# Swapping side chains on a minibinder for an acyl-CoA dehydrogenase/oxidase domain protein

The surface this binder covers is mostly helical, with exposed leucine, valine, isoleucine and alanine side chains lying among charged ones. It belongs to an acyl-CoA dehydrogenase/oxidase C-terminal domain-containing protein from Actinomycetes.

Target sequence: MNADQARRSARAHGLTATLTTMHDTLPERVLPCGPSGCCVLPEPALHDVAGVWTAGTVAVLDPAAVERLGRVETPDGPLAAVRYRGAPGPAGVPAPWSDWLARLAGLRLGLSEALLDATVAHLGDRRVGDTPLLLQQMIKGALADAVTEQIEIKIQLTGTPPPAESLAALHRQITMTDRMLLRLLGASGFTADGPGAVVNASELLADAWIGGEGWVP

The 90-residue starting minibinder: MTVEERLKELELRLTKLRKNPDPEEAKKLEKDFVELVDNVNEDEVADEDLEDLDDFEKKMLLFLSDDFKEILGKDSPVQIILKKRKKKKR

Predicted starting complex, target first:
């Protein structure tokens, strides 16, 4: 599954189903930990991991080294947040991890596109015609900005593979776009099964790789 | 050119319109999108391409429409094809 396939799957089937499919494509049931050993994966998949990436190879996963940090609820299934104590450390992002980060960006972009659809639908259900003209223009401007960011990210993901430094920036761009859209949803974004939960899980996926040592689910 | 390649061109043009508004280019972009959809072979086009076309139409309308309700639930040519295919798959 490439980044564009992950995008389309995330739009159609949601975060957990797409992430499950992505995990099924990983060789040797590897736990795809970031540089600090952090990973977010579908909770059922945690029982099937048998390997972990080290400096360019797959080592046998030591179950005692897996620390469960928490559970992340999403509308279409729970995720597990874990840390592996034997992680390879910050040696840069090797080629197999860059491909995984690009696929994650695809998944997150698809969720962002679904968030845009939900935001437009929500605003259409409200009495937008009663909203002051300036506020209507601000909302339209924010939606247009989000569309622009999503298209720019899509073009980069479906073209020549971006270098590792660019992938971190793409992930941050997705986060900022999602946050902009959530502001337009207001209180509706914070329901337990609402779009906010998906956005938080999406950010956590990226932060396992590009976040600081203070990463907490 | 494939649908995917043609759509990437339209997508790039739309992002440029955000940065540099141009009413004449906006009209051309809409016309070129309609021509792309009209040239789609309904029997051969992939579902994924139809979904991307529908998505782009919604995004393009966000730039062009003054009323959010015009964006929702409209029976566009792309939507008609998608509805037909969902019925056939069931």
């Amino acid at each position: 599954m490439n980044a564009d396939q992950a995008r389309r799957s995330a739009r159609a089937h949601g975060l957990t189903a797409t992430l499950t499919t992505m995990h099924d494509t990983l060789p040797e049931r590897v736990l795809p930990c970031g540089p600090s050993g952090c990973c977010v994966l579908p909770e059922p998949a945690l029982h099937d991991v048998a390997g972990v990436w080290t400096a360019g190879t797959v080592a046998v996963l030591d179950p005692a080294a897996v620390e469960r940090l928490g559970r992340v609820e999403t509308p279409d299934g729970p995720l597990a947040a874990v840390r592996y104590r034997g992680a390879p450390g910050p040696a840069g992002v090797p080629a197999p991890w860059s491909d995984w980060l690009a696929r994650l960006a695809g998944l997150r972009l698809g969720l962002s596109e679904a968030l845009l659809d939900a935001t437009v639908a929500h605003l259409g259900d409200r009495r937008v015609g009663d909203t002051p003209l300036l506020l209507q223009q601000m909302i339209k401007g924010a939606l247009a900005d989000a569309v622009t960011e999503q298209i720019e990210i899509k073009i980069q993901l479906t073209g020549t593979p971006p270098p590792a430094e660019s992938l971190a920036a793409l992930h941050r761009q997705i986060t900022m776009t999602d946050r902009m859209l959530l502001r337009l949803l207001g209180a509706s974004g914070f329901t337990a099964d609402g779009p906010g939960a998906v956005v938080n899980a999406s950010e956590l996926l990226a932060d396992a790789w590009i976040g600081g040592e203070g990463w907490v689910p | 050119m494939t649908v995917e390649e043609r759509l990437k061109e339209l997508e790039l043009r739309l992002t440029k319109l955000r940065k540099n508004p141009d009413p004449e280019e906006a009209k051309k972009l809409e016309k070129d999108f309609v021509e792309l959809v009209d040239n789609v072979n309904e029997d051969e086009v992939a579902d994924e391409d139809l979904e991307d076309l529908d998505d782009f139409e919604k995004k393009m309308l966000l730039f062009l429409s003054d009323d959010f309700k015009e964006i929702l639930g409209k029976d566009s040519p792309v939507q008609i094809i998608l509805k037909k295919r969902k019925k056939k798959k069931r």

Binder helix 1 lies along the target from G141 to I155. Helix 3 reaches from the target's R7, R8 and R11 across to L116 and V147, and the following loop and helix 4 sit near target K140 and G124. All structures and binding effects here are computed predictions, not measurements. Each trial makes one swap in the baseline, the best design so far.

## 1. T15N

Swapping T15 in binder helix 1 for asparagine is predicted to diminish binding. Threonine rests against target T148 and I151, whereas the variant cannot be placed reliably on the target. Asparagine is more polar and lacks threonine's methyl group, which may suit this partly nonpolar spot less well. T15 stays.

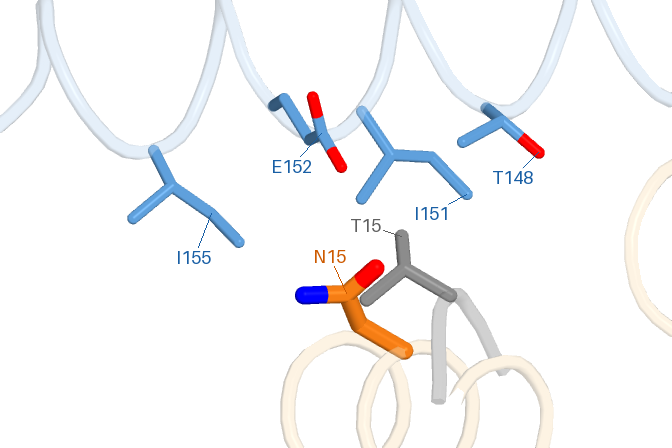
T15N beside target T148, I151, E152 and I155, with the old side chain in gray, the new one in orange and target residues in blue. These views use one predicted model apiece and draw its polar contacts as dashes; some don't hold up in repeat predictions, and the text doesn't count them.

## 2. R18K

With R18K, further along helix 1, predicted binding is reduced. Arginine donates a hydrogen bond to the target's G141 backbone, touches A144 and forms a salt bridge with D145. The lysine variant has no dependable binding position, suggesting that positive charge cannot stand in for arginine's broad hydrogen-bonding head. The starting design remains the baseline.

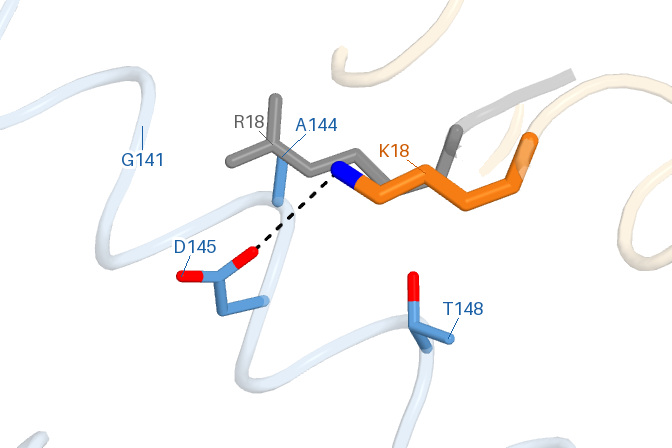
R18K with target G141, A144, D145 and T148.

## 3. F68E

The helix 4 variant F68E is expected to be a much stronger binder. Phenylalanine lies against target V128, I139, K140 and L143, while glutamate finds no lasting partner. The binder's S65 and D66 lose their bonds to target K140, and its E4 no longer sits near the like-charged target D4. That may ease some repulsion, but the contacts do not explain so large a gain. F68E joins the baseline.

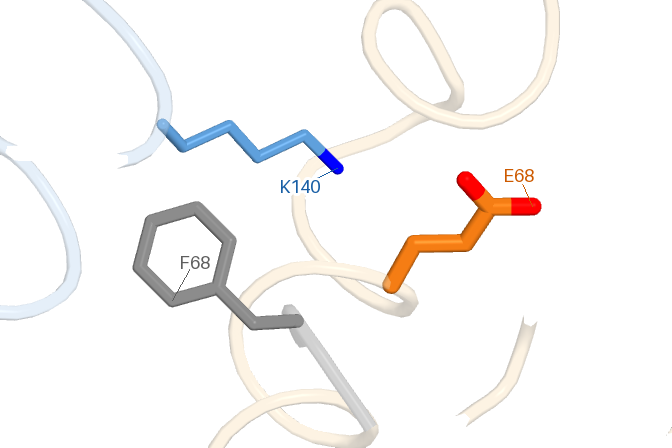
F68E near target K140, with the old binder laid onto the new pose.

## 4. E68T

At the same position, E68T is predicted to diminish binding sharply. Neither glutamate nor threonine touches the target consistently in these models, so the contacts leave the difference unexplained. E68 is kept.

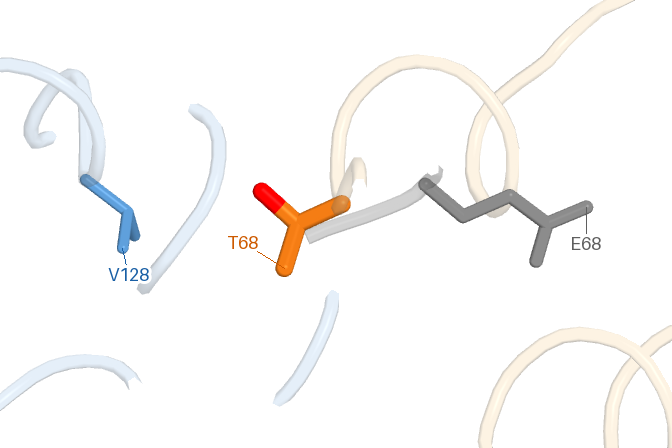
E68T near target V128, with the old binder superimposed on the new pose.

## 5. R18M

Predicted binding is greatly reduced by R18M in helix 1. The variant settles into no trustworthy pose. Methionine is long, but it can supply neither the salt bridge to target D145 nor the hydrogen bond to G141. Together with the lysine result, this suggests that both arginine's charge and its shape matter. R18 stays.

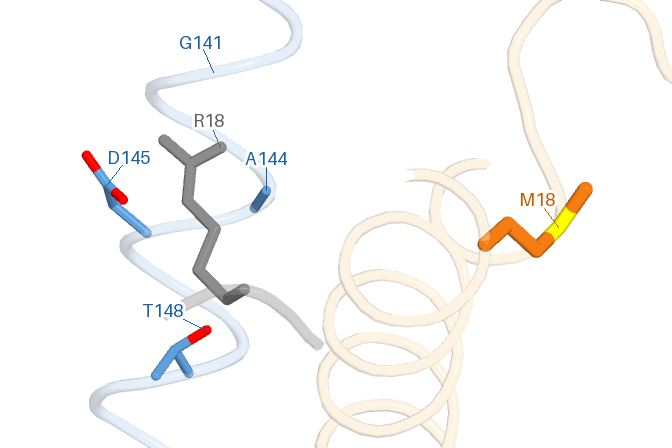
R18M laid onto the earlier design's pose, with target G141, A144, D145 and T148.

## 6. E11Q

E11Q, in helix 1, is predicted to boost binding. Glutamine keeps glutamate's contact with target I151 but gives up its salt bridge to K154. That lysine now pairs with binder D52, while binder K59 meets target L116 and the S65 backbone regains its hydrogen bond to target K140. Neutralizing position 11 may free K154 for a partner that seats helix 3 better. The baseline becomes E11Q+F68E.

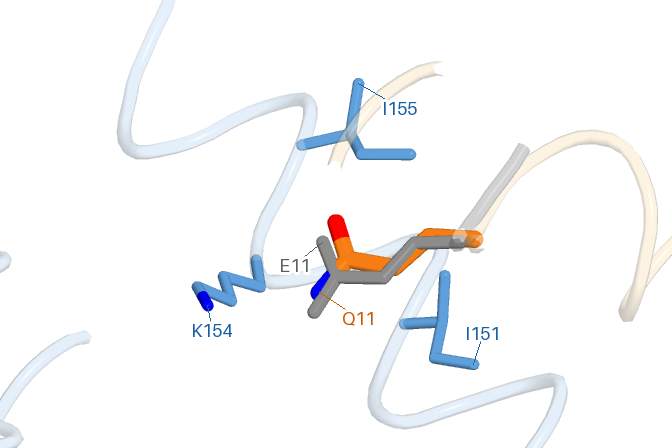
E11Q with target I151, K154 and I155.

## 7. F63S

With F63S in helix 3, the design is expected to be a much weaker binder. Phenylalanine covers target A144 and V147, and the serine variant cannot be positioned with confidence. A small hydroxyl side chain is probably a poor cover for this nonpolar patch. The swap is dropped.

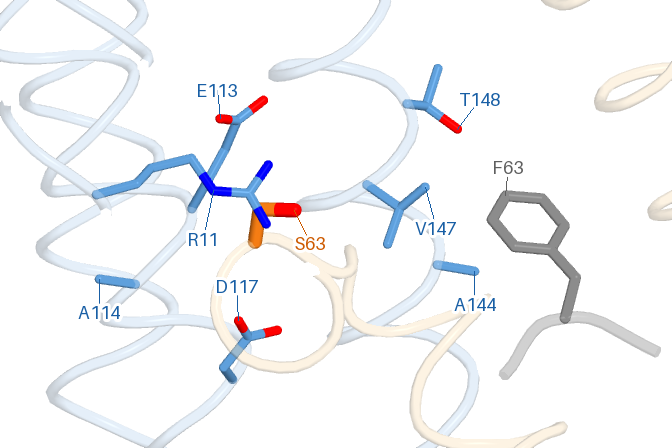
F63S laid onto the earlier design's pose, with target R11, E113, A114, D117, A144, V147 and T148.

## 8. E68W

Placing tryptophan in helix 4 through E68W greatly reduces predicted binding. In the current baseline, E68 forms a salt bridge with target R127 and touches P132. Tryptophan instead lies against L123, I139 and K140, and binder I71 and L72 lose hold of target L134. Phenylalanine also contacts I139 and K140, so an aromatic ring here may draw helix 4 into a less favorable position. E68 remains.

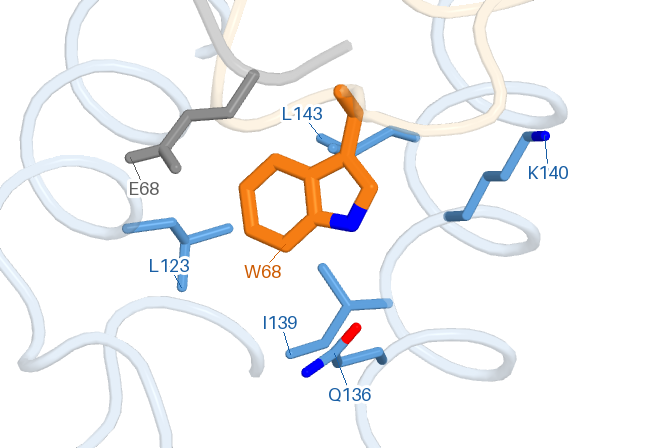
E68W with target L123, Q136, I139, K140 and L143, the old binder laid onto the new pose.

## 9. F63V

With F63V in helix 3, predicted binding is improved. Valine covers target A144 and V147 as phenylalanine does, and the neighboring binder residue L62 now reaches V147 too. Set beside the serine trial, this suggests that the patch needs a nonpolar partner and that a compact one lets the helix fit more closely. F63V is carried forward with E11Q+F68E.

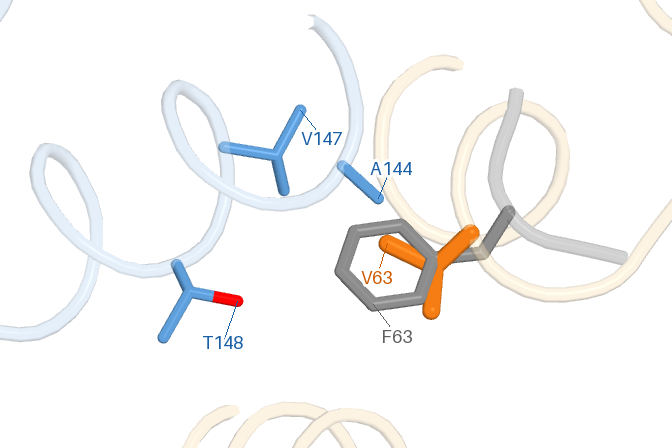
F63V with target A144, V147 and T148.

## 10. T15D

The helix 1 swap T15D is predicted to diminish binding severely. Aspartate keeps none of threonine's packing against target T148 and I151, and the binder shifts. Its Q11, L12 and R18 come away from target I151, I155 and A144, respectively. New helix 3 contacts, including salt bridges from E51 to target R7 and K154, do not compensate. As with asparagine, greater polarity seems costly here, and a charge more so. T15 is retained.

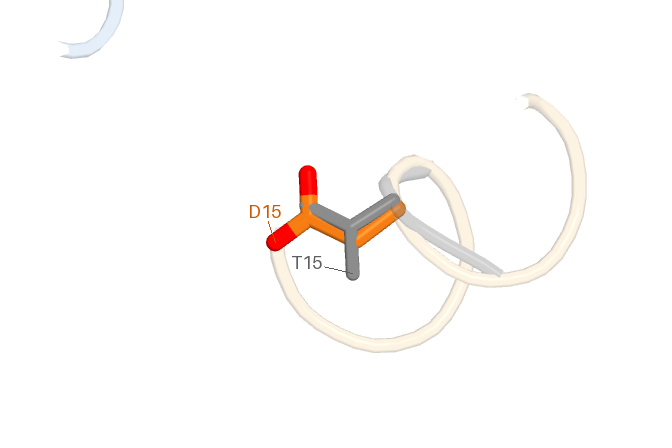
T15D with the old binder laid onto the new pose and no target residue close enough to draw.

## 11. D66E

Predicted binding is essentially unchanged by D66E, in the loop after helix 3. Either acid forms a salt bridge with target K140, whose flexibility probably absorbs the extra length. Binder E68 and L72 add contacts with target L135 and G124, respectively, to no clear benefit. The baseline keeps D66.

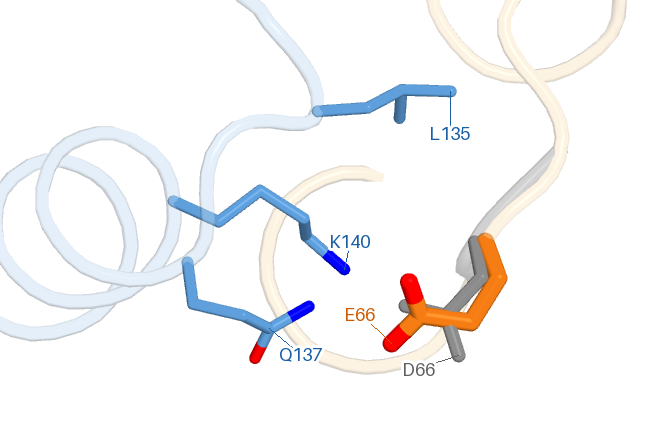
D66E with target L135, Q137 and K140.

## 12. E68Q

The E68Q variant of helix 4 is expected to be a weaker binder. Glutamine is close to glutamate in size but neutral, and it holds neither target R127 nor P132. Helix 1 gains some packing, while binder E48 loses its backbone hydrogen bond to target R8, and K59 and L62 leave target L116. Both the lost salt bridge and the looser helix 3 may contribute. E68 stays.

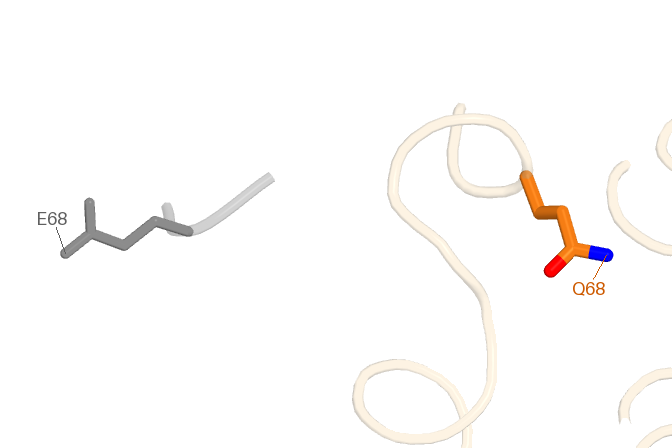
E68Q with the old binder superimposed on the new pose and no target residue near enough to show.

## 13. E68S

E68S leaves predicted binding about where it is. Serine trades the contacts with target R127 and P132 for one with L135, and binder L72 picks up target G124. The salt bridge therefore appears replaceable, perhaps by this new packing, although it is unclear why the similar threonine fares so poorly in an earlier baseline. With no clear gain, E68 is kept.

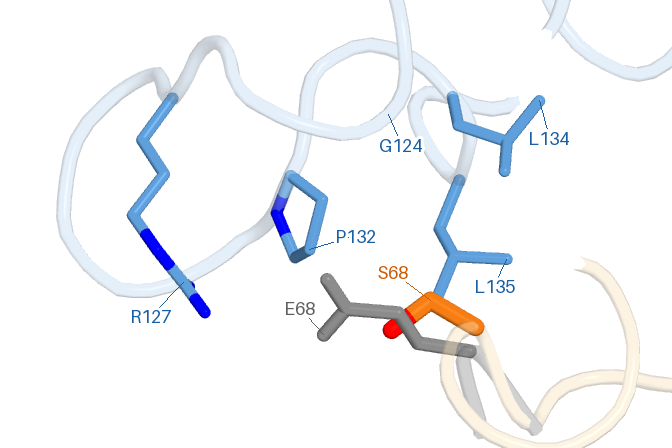
E68S with target G124, R127, P132, L134 and L135.

## 14. L14W

Enlarging a helix 1 side chain with L14W is predicted to diminish binding. Leucine only grazes target I151, whereas tryptophan presses against it and hydrogen-bonds to T148. Binder K8, Q11 and T15 gain contacts as well. However, binder R18 loses target G141 and A144, and K59 loses target L116. The bulky ring seems to add contacts at the expense of more useful ones, and L14 stays.

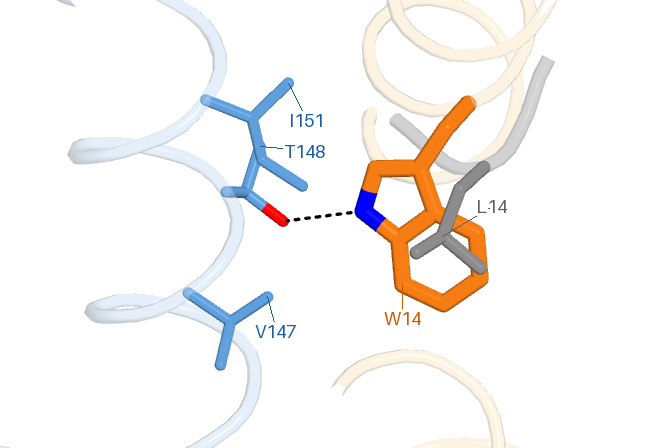
L14W with target V147, T148 and I151.

## 15. D52H

With D52H in helix 3, predicted binding is sharply reduced. Aspartate forms salt bridges with target R7, R8 and K154, while histidine makes no persistent contact. Binder E48 also lets go of target R8, and K59 of target L116. A mostly neutral ring probably cannot replace an acid within this positive cluster. The swap is not kept.

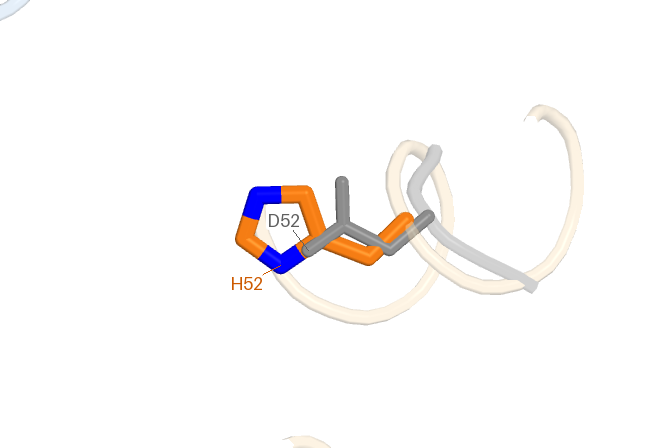
D52H with the old binder laid onto the new pose and no target residue within drawing range.

## What the predictions favor

The best design is E11Q+F63V+F68E. It has a confidently modelled interface and is expected to be a much stronger binder than the start.

Final sequence: MTVEERLKELQLRLTKLRKNPDPEEAKKLEKDFVELVDNVNEDEVADEDLEDLDDFEKKMLLVLSDDEKEILGKDSPVQIILKKRKKKKR

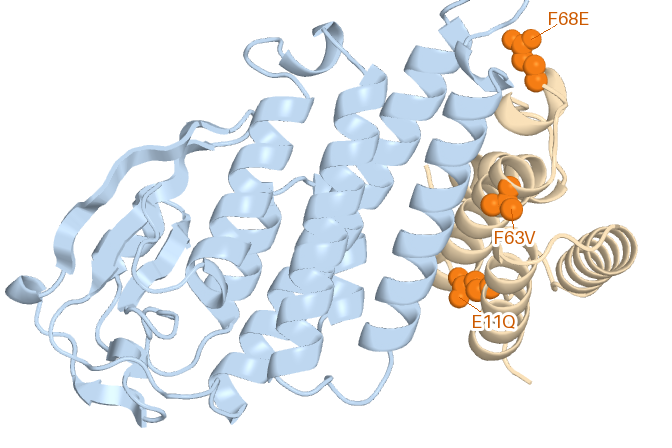
The final complex, with the target in pale blue, the binder in pale orange and the side chains changed by E11Q+F63V+F68E as orange spheres.

On binder helix 1, the predictions favor arginine at 18 for target G141 and D145, threonine at 15 against T148 and I151, and neutral glutamine over glutamate at 11. On helix 3, they favor an acid at 52 for target R7, R8 and K154, and a compact nonpolar side chain at 63 over A144 and V147. Either acid serves at binder position 66, opposite target K140. At binder position 68, glutamate and serine do about equally well, while aromatic rings, threonine and glutamine do worse, a pattern that neither charge nor size explains alone.

The predictions also argue against asparagine or aspartate at 15, lysine or methionine at 18, histidine at 52 and serine at 63. Added bulk such as tryptophan at 14 is disfavored too, even when it brings new contacts of its own.